Engineer: An arginine on a helix of our target, a bacterial DUF3303 domain-containing protein, meets a glutamate of our 94-residue minibinder.

Target: MQFMIVERFKNRDPLPIYRRLRDKGRQMPDGLSYVASWIEPNFDRCFQVMECEIVPVVPSQEVRATIEPLL

Starting binder: SEKAALLLVKRAVVAQILDSLPSPKVDSTIYALEGGKVTYVADLVITRLESDDPDDPIVKAKFTLYRVVDGKKTKIKTKTLRVTEKNINSISID

Predicted structure:
Amino acid sequence: MQFMIVERFKNRDPLPIYRRLRDKGRQMPDGLSYVASWIEPNFDRCFQVMECEIVPVVPSQEVRATIEPLL
Amino acid sequence: SEKAALLLVKRAVVAQILDSLPSPKVDSTIYALEGGKVTYVADLVITRLESDDPDDPIVKAKFTLYRVVDGKKTKIKTKTLRVTEKNINSISID
Repeated sequence: MQFMIVERFKNRDPLPIYRRLRDKGRQMPDGLSYVASWIEPNFDRCFQVMECEIVPVVPSQEVRATIEPLL
Repeated sequence: SEKAALLLVKRAVVAQILDSLPSPKVDSTIYALEGGKVTYVADLVITRLESDDPDDPIVKAKFTLYRVVDGKKTKIKTKTLRVTEKNINSISID
């Protein structure tokens, strides 16, 4: 299952959230993976994609790098 | 099953609350997708409350959870939680 999150910040101020990310890292509950995020240049909206680890997404290049030593 | 899908949606709501703790206010919409279709929507409003300890913010997190069938939303649950850094790993949205 994938999740699309659309956020708006009061006064277009994302800095408190990015400071927490810098200082404490990305805190994810078990079974959820961060995929990607985007922010509008005017700081109006942020978009995030997350995925449930029951069906994890692995880029094919990472799969190849993991498997090649075992071949 | 619907119970398993709902559990995953609740985990996504918790993740978003965690990401939003330092902000004075965040309005978020969480779309759960199965096979490219939206199956659940959660509306989330987080407001920072006054706290005696600036290193331990208190937030009010209100969410409304909907099930989506054939493009139509049906409200399942509305809940308001008081969340801090101290209780963040023990919060329940059931």

Analyst: That is the target's Arg20. Nearby, the binder's first strand pairs with a target strand, and its first helix lies alongside. All structures and outcomes here are computed, not measured.

Engineer: Take binder mutations Pro22Met and Leu33His. Loop residue Pro22 touches target Pro16, Ile17 and Arg20; strand residue Leu33 touches target Phe3.

Analyst: Predicted affinity falls sharply, with no reliable pose. Losing proline's rigidity or putting a polar ring beside Phe3 could be responsible.

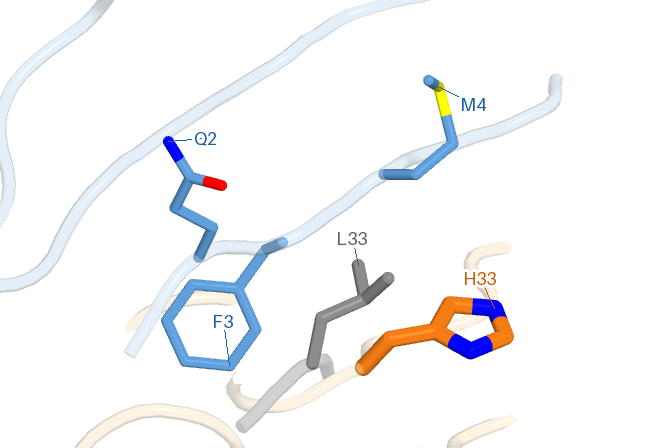
Leu33His overlaid on the earlier pose near Gln2, Phe3 and Met4, with the old side chain gray, the new orange and target residues blue. In every panel, a dashed line is a polar contact in that particular model; the description keeps to bonds found in a majority of the models.

Engineer: And Leu8Ala with Pro24Asp? Helical Leu8 contacts target Met1, Cys52 and Ile54; Pro24 has no lasting partner.

Analyst: Predicted affinity rises, making this the current lead. Ala8 keeps only Cys52, while Asp24 reaches target Lys10, whose positive charge may suit it.

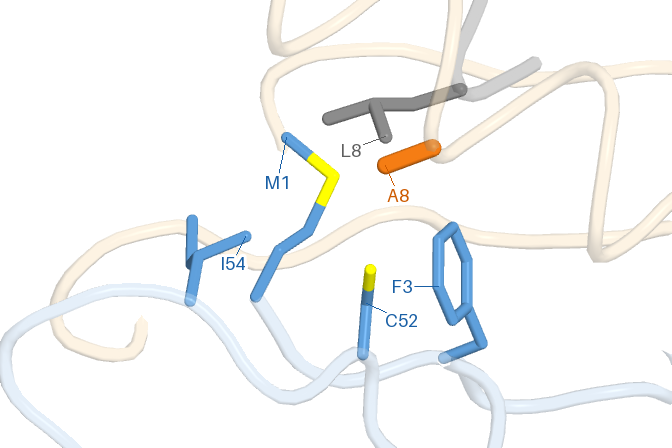
Leu8Ala beside target Met1, Phe3, Cys52 and Ile54.

Engineer: What about Ala12Val and Leu33Met? Both original residues rest against target Phe3.

Analyst: Predicted affinity holds steady, so neither is kept. Val12 adds target Ile5 and Leu32, and Met33 adds Gln2 and Met4, apparently without net benefit.

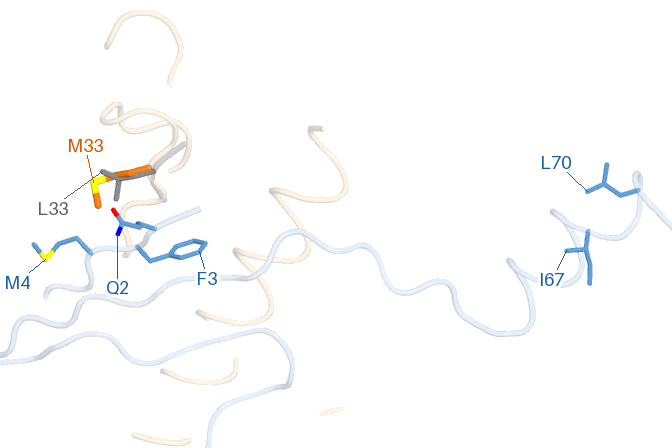
Leu33Met beside target Gln2, Phe3 and Met4.

Engineer: Pro22Glu with Lys25Glu? Pro22 lies against the target helix, and Lys25 pairs its backbone with target Lys10.

Analyst: This variant becomes the current lead as predicted affinity rises. Glu22 forms a salt bridge with target Arg20, and Glu25 preserves the pairing. Acids plausibly suit this basic patch, though neither mutation is isolated.

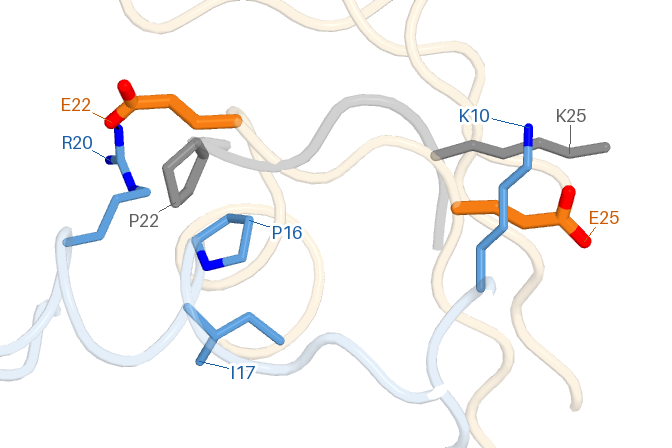
Lys25Glu and Pro22Glu near target Lys10, Pro16, Ile17 and Arg20.

Engineer: Ala8Leu with Leu21Asp? Ala8 touches target Cys52, and loop residue Leu21 leans on target Arg20.

Analyst: Predicted affinity falls steeply, and no dependable pose emerges. The starting binder accommodates Leu8, so I suspect the charge replacing hydrophobic Leu21.

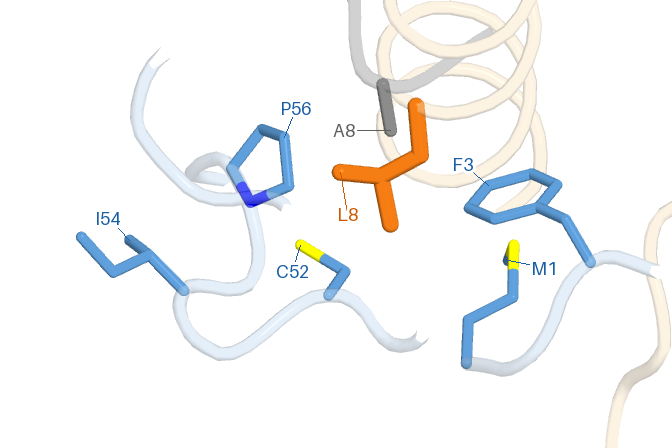
Ala8Leu near target Met1, Phe3, Cys52 and Ile54.

Engineer: Glu22Arg and Glu85Ser? Both loop glutamates bridge to target Arg20, and Glu85 also to Lys24.

Analyst: Predicted affinity falls. Arg22 merely rests against Arg20, Ser85 loses contact, and the binder's helix leaves target Pro29. Removing both acids probably leaves the basic patch uncompensated.

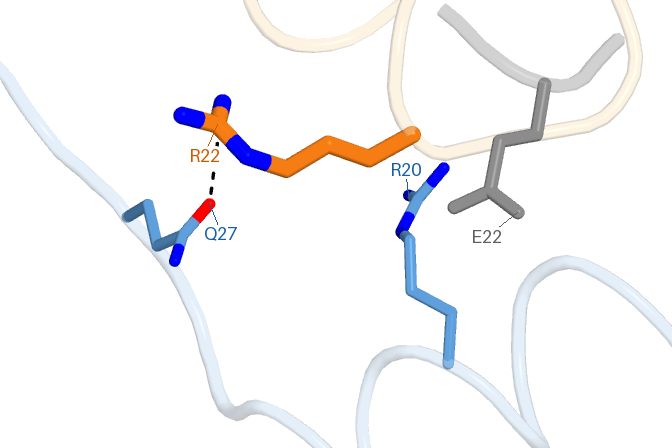
Glu22Arg near target Arg20 and Gln27, with the old binder overlaid on the new pose.

Engineer: How about Arg11Tyr and Asp27Phe? Helical Arg11 touches target Pro29 and Leu32 and hydrogen-bonds to Asp30's backbone; Asp27 pairs with target Arg8.

Analyst: Predicted affinity barely moves, and the current lead stays. Tyr11 contacts Pro29 and Ile54, perhaps offsetting the lost bond. Phe27 keeps the backbone pairing.

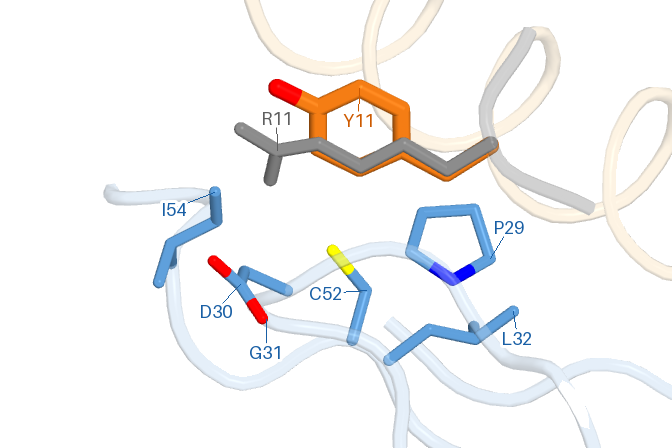
Arg11Tyr near target Pro29, Asp30, Leu32 and Ile54.

Engineer: Glu25Lys with Ser28Ala? Glu25 pairs with target Lys10, while Ser28 grazes target Ile5, Val6 and Glu7.

Analyst: There is a fall in predicted affinity. Lys25 bridges to Glu7, which Ala28 also touches, and binder Asp24 takes over the Lys10 pairing. That shift, with lost Pro29 contacts, may explain it.

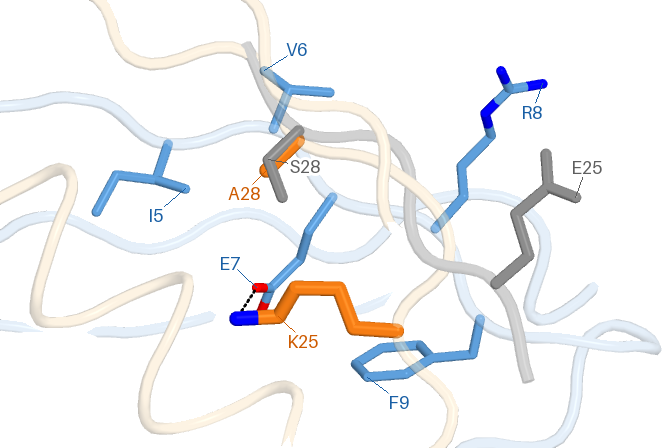
Glu25Lys and Ser28Ala along target Ile5 through Phe9, with the old binder overlaid on the new pose.

Engineer: Ser20Ile and Ile30Lys? Binder Ser20 brushes target Ile17, and strand residue Ile30 sits against target Ile5.

Analyst: Predicted affinity falls drastically, leaving no trustworthy pose. Burying lysine against a hydrophobic strand is the likelier cause, though Ile20 could contribute.

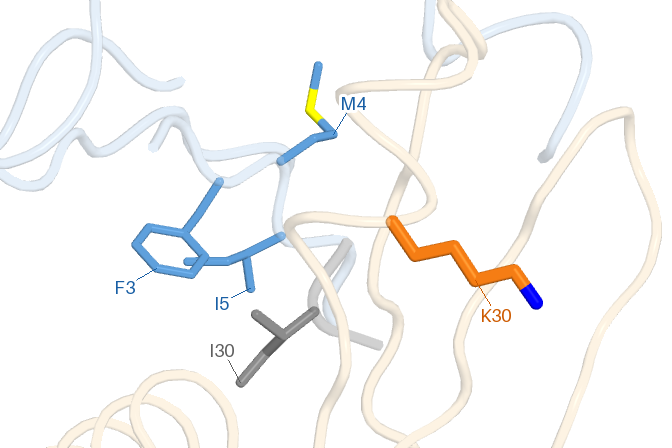
Ile30Lys overlaid on the earlier pose near target Phe3, Met4 and Ile5.

Engineer: Glu22Ala with Asp27Thr? The originals supply a salt bridge to target Arg20 and backbone pairing with Arg8.

Analyst: Predicted affinity is essentially unchanged, so both are dropped. Ala22 touches target Pro16 and Arg20, and Thr27 still pairs. That salt bridge looks dispensable.

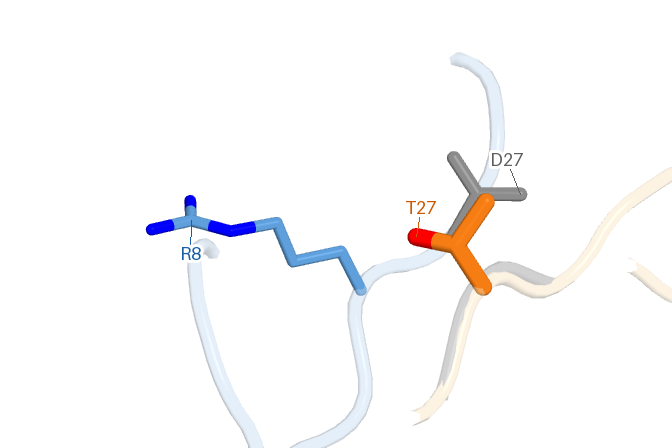
Asp27Thr beside target Arg8.

Engineer: Ala5Glu and Asp19Ser, both helical? Ala5 skims target Met1; Asp19 skims target Ile17, Arg20 and Gln48.

Analyst: Predicted affinity rises, and both join the current lead. Glu5 settles against Met1, and binder Glu85 hydrogen-bonds to target Gln27. Ser19 makes only glancing contacts, but may relieve repulsion from target Glu7.

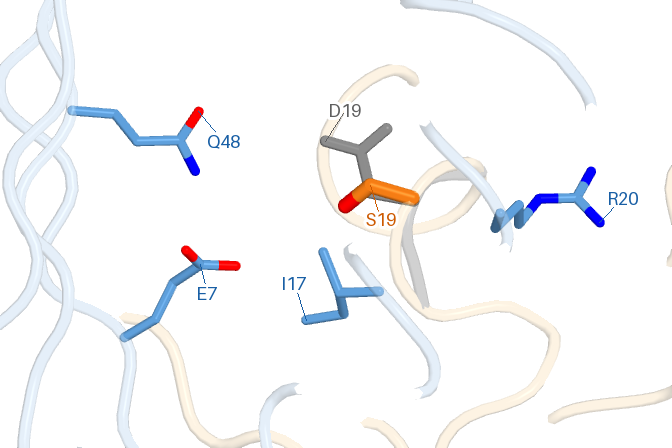
Asp19Ser near target Glu7, Ile17, Arg20 and Gln48.

Engineer: Glu22Leu with Tyr40Trp? Glu22 bridges to target Arg20, and second-strand Tyr40 touches target Met1.

Analyst: Here predicted affinity falls. Leu22 rests on Arg20, Trp40 loses Met1, and binder Gln16 loses its bond to target Gln48. Since alanine is tolerated at 22, added bulk at either position seems likelier than lost charge.

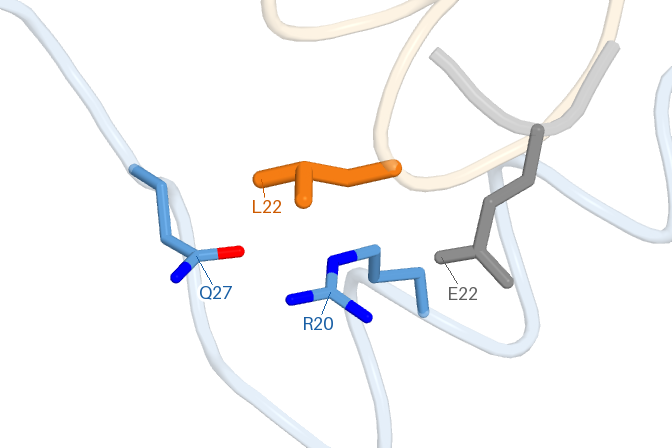
Glu22Leu near target Arg20 and Gln27, with the old binder overlaid on the new pose.

Engineer: Ser23Gly with Asp27Thr? Loop residue Ser23 grazes target Pro16 and Ile17; Asp27 pairs with target Arg8.

Analyst: Predicted affinity stays level; neither carries forward. Gly23 hardly reaches Ile17 and Thr27 keeps pairing, suggesting neither original side chain contributes much.

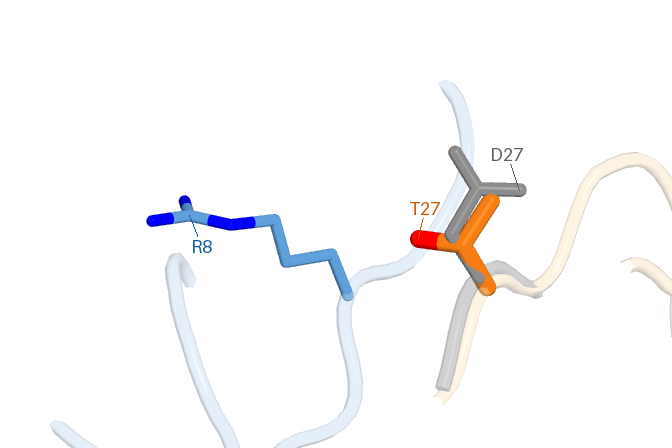
Asp27Thr next to target Arg8.

Engineer: Ala15His and Asp24Ile? Helical Ala15 contacts target Met50, and Asp24 lightly touches target Lys10.

Analyst: This pair makes predicted affinity fall. His15 adds target Met28, Pro29 and Leu32, while Ile24 moves to Pro16 and Ile17. Binder Arg11 and Val14 lose Pro29, so histidine may be wedging the helix away.

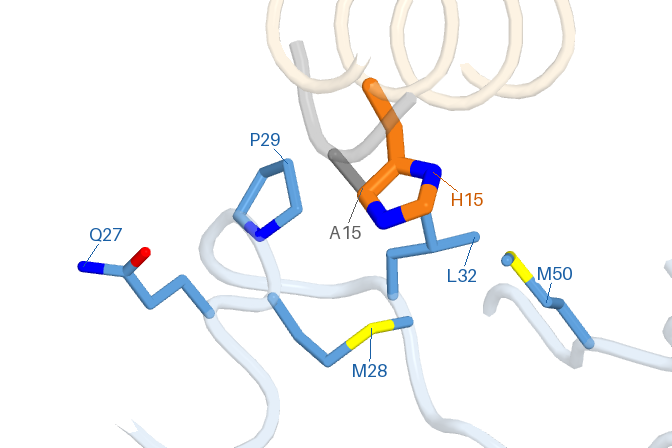
Ala15His among target Met28, Pro29, Leu32 and Met50.

Engineer: Glu25Arg with Tyr31Phe? These strand residues pair with and lie against target Lys10 and Met4, respectively.

Analyst: No real change in predicted affinity, so the current lead stands. Those contacts persist, suggesting that backbone pairing matters more than the charge at 25 or the hydroxyl at 31.

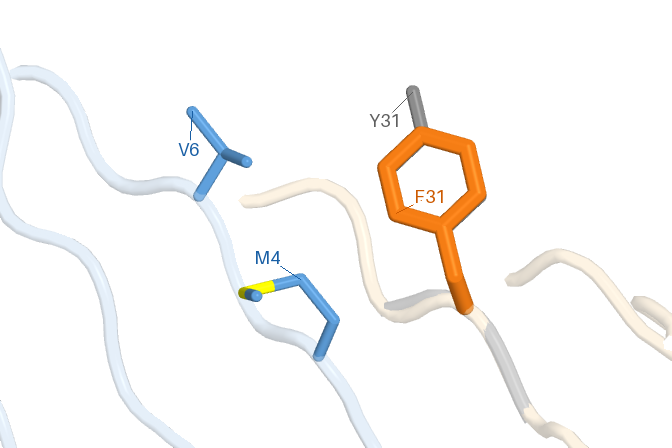
Tyr31Phe beside target Met4 and Val6.

Engineer: Arg11Ser and Glu22Gln? Arg11 contacts target Pro29, Asp30 and Leu32; Glu22 bridges to target Arg20.

Analyst: Predicted affinity remains similar, and neither is adopted. Ser11 retains only Pro29, and Gln22 just brushes Pro16 and Arg20. Both charges appear optional.

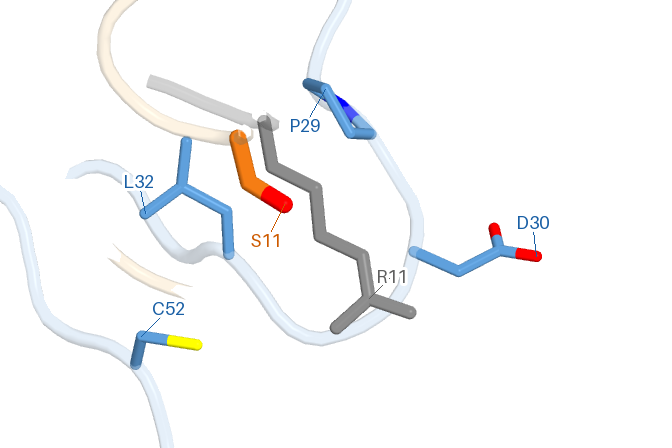
Arg11Ser near target Pro29, Asp30, Leu32 and Cys52.

Engineer: Ser28Asn with Leu33Phe? Ser28 skims target Ile5 through Glu7; Leu33 pairs with target Gln2 and touches Phe3.

Analyst: Predicted affinity rises, so both are kept. Asn28 remains peripheral, Phe33 keeps Gln2 but loses Phe3, and binder Arg11 gains target Cys52. These contacts don't clearly explain the gain.

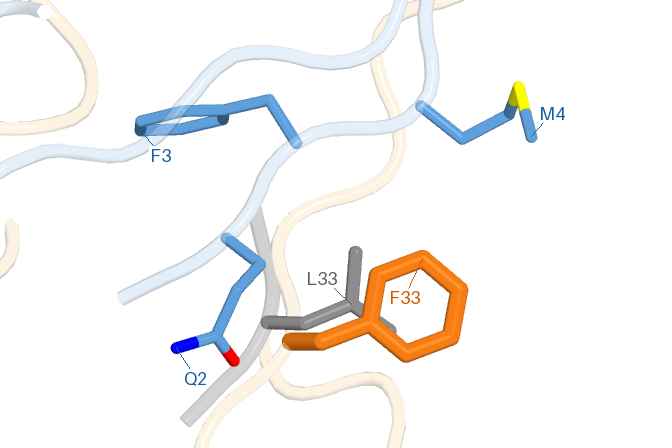
Leu33Phe beside target Gln2, Phe3 and Met4.

Engineer: Which design is best overall?

Analyst: That last variant, with predicted affinity far above the start and a confidently modelled interface. It carries Ala5Glu, Leu8Ala, Asp19Ser, Pro22Glu, Pro24Asp, Lys25Glu, Ser28Asn and Leu33Phe.

Final binder: SEKAELLAVKRAVVAQILSSLESDEVDNTIYAFEGGKVTYVADLVITRLESDDPDDPIVKAKFTLYRVVDGKKTKIKTKTLRVTEKNINSISID

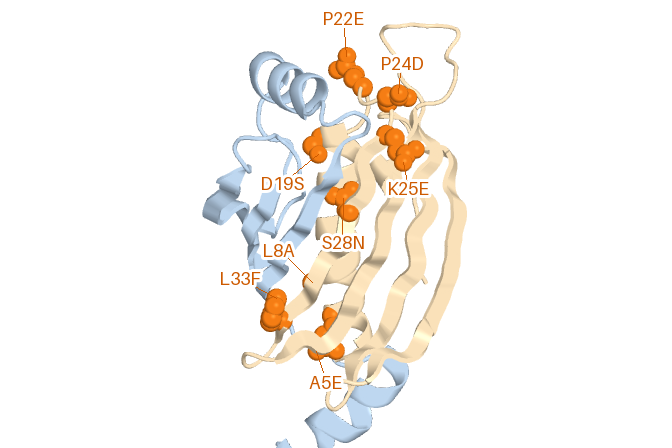
The final complex, with the target pale blue, the binder pale orange and side chains differing from the start as orange spheres.

Engineer: So what does this target want?

Analyst: The predictions favor a strand whose positions 25, 27, 29, 31 and 33 pair with target Lys10, Arg8, Val6, Met4 and Gln2. Side chains at 25 and 27 can vary, while 30 appears to need a hydrophobe against target Ile5, 31 accepts tyrosine or phenylalanine, and 33 suits a large nonpolar residue. The helix does well with alanine at 8 and 15 and with contact to target Pro29. Acids at 22, 24 and 85 complement target Lys10, Arg20 and Lys24, though the one at 22 is replaceable.

Because mutations come in pairs, the warnings are inferences: avoid charge at 21 or 30, bulk at 15, and removing both acids that face Arg20.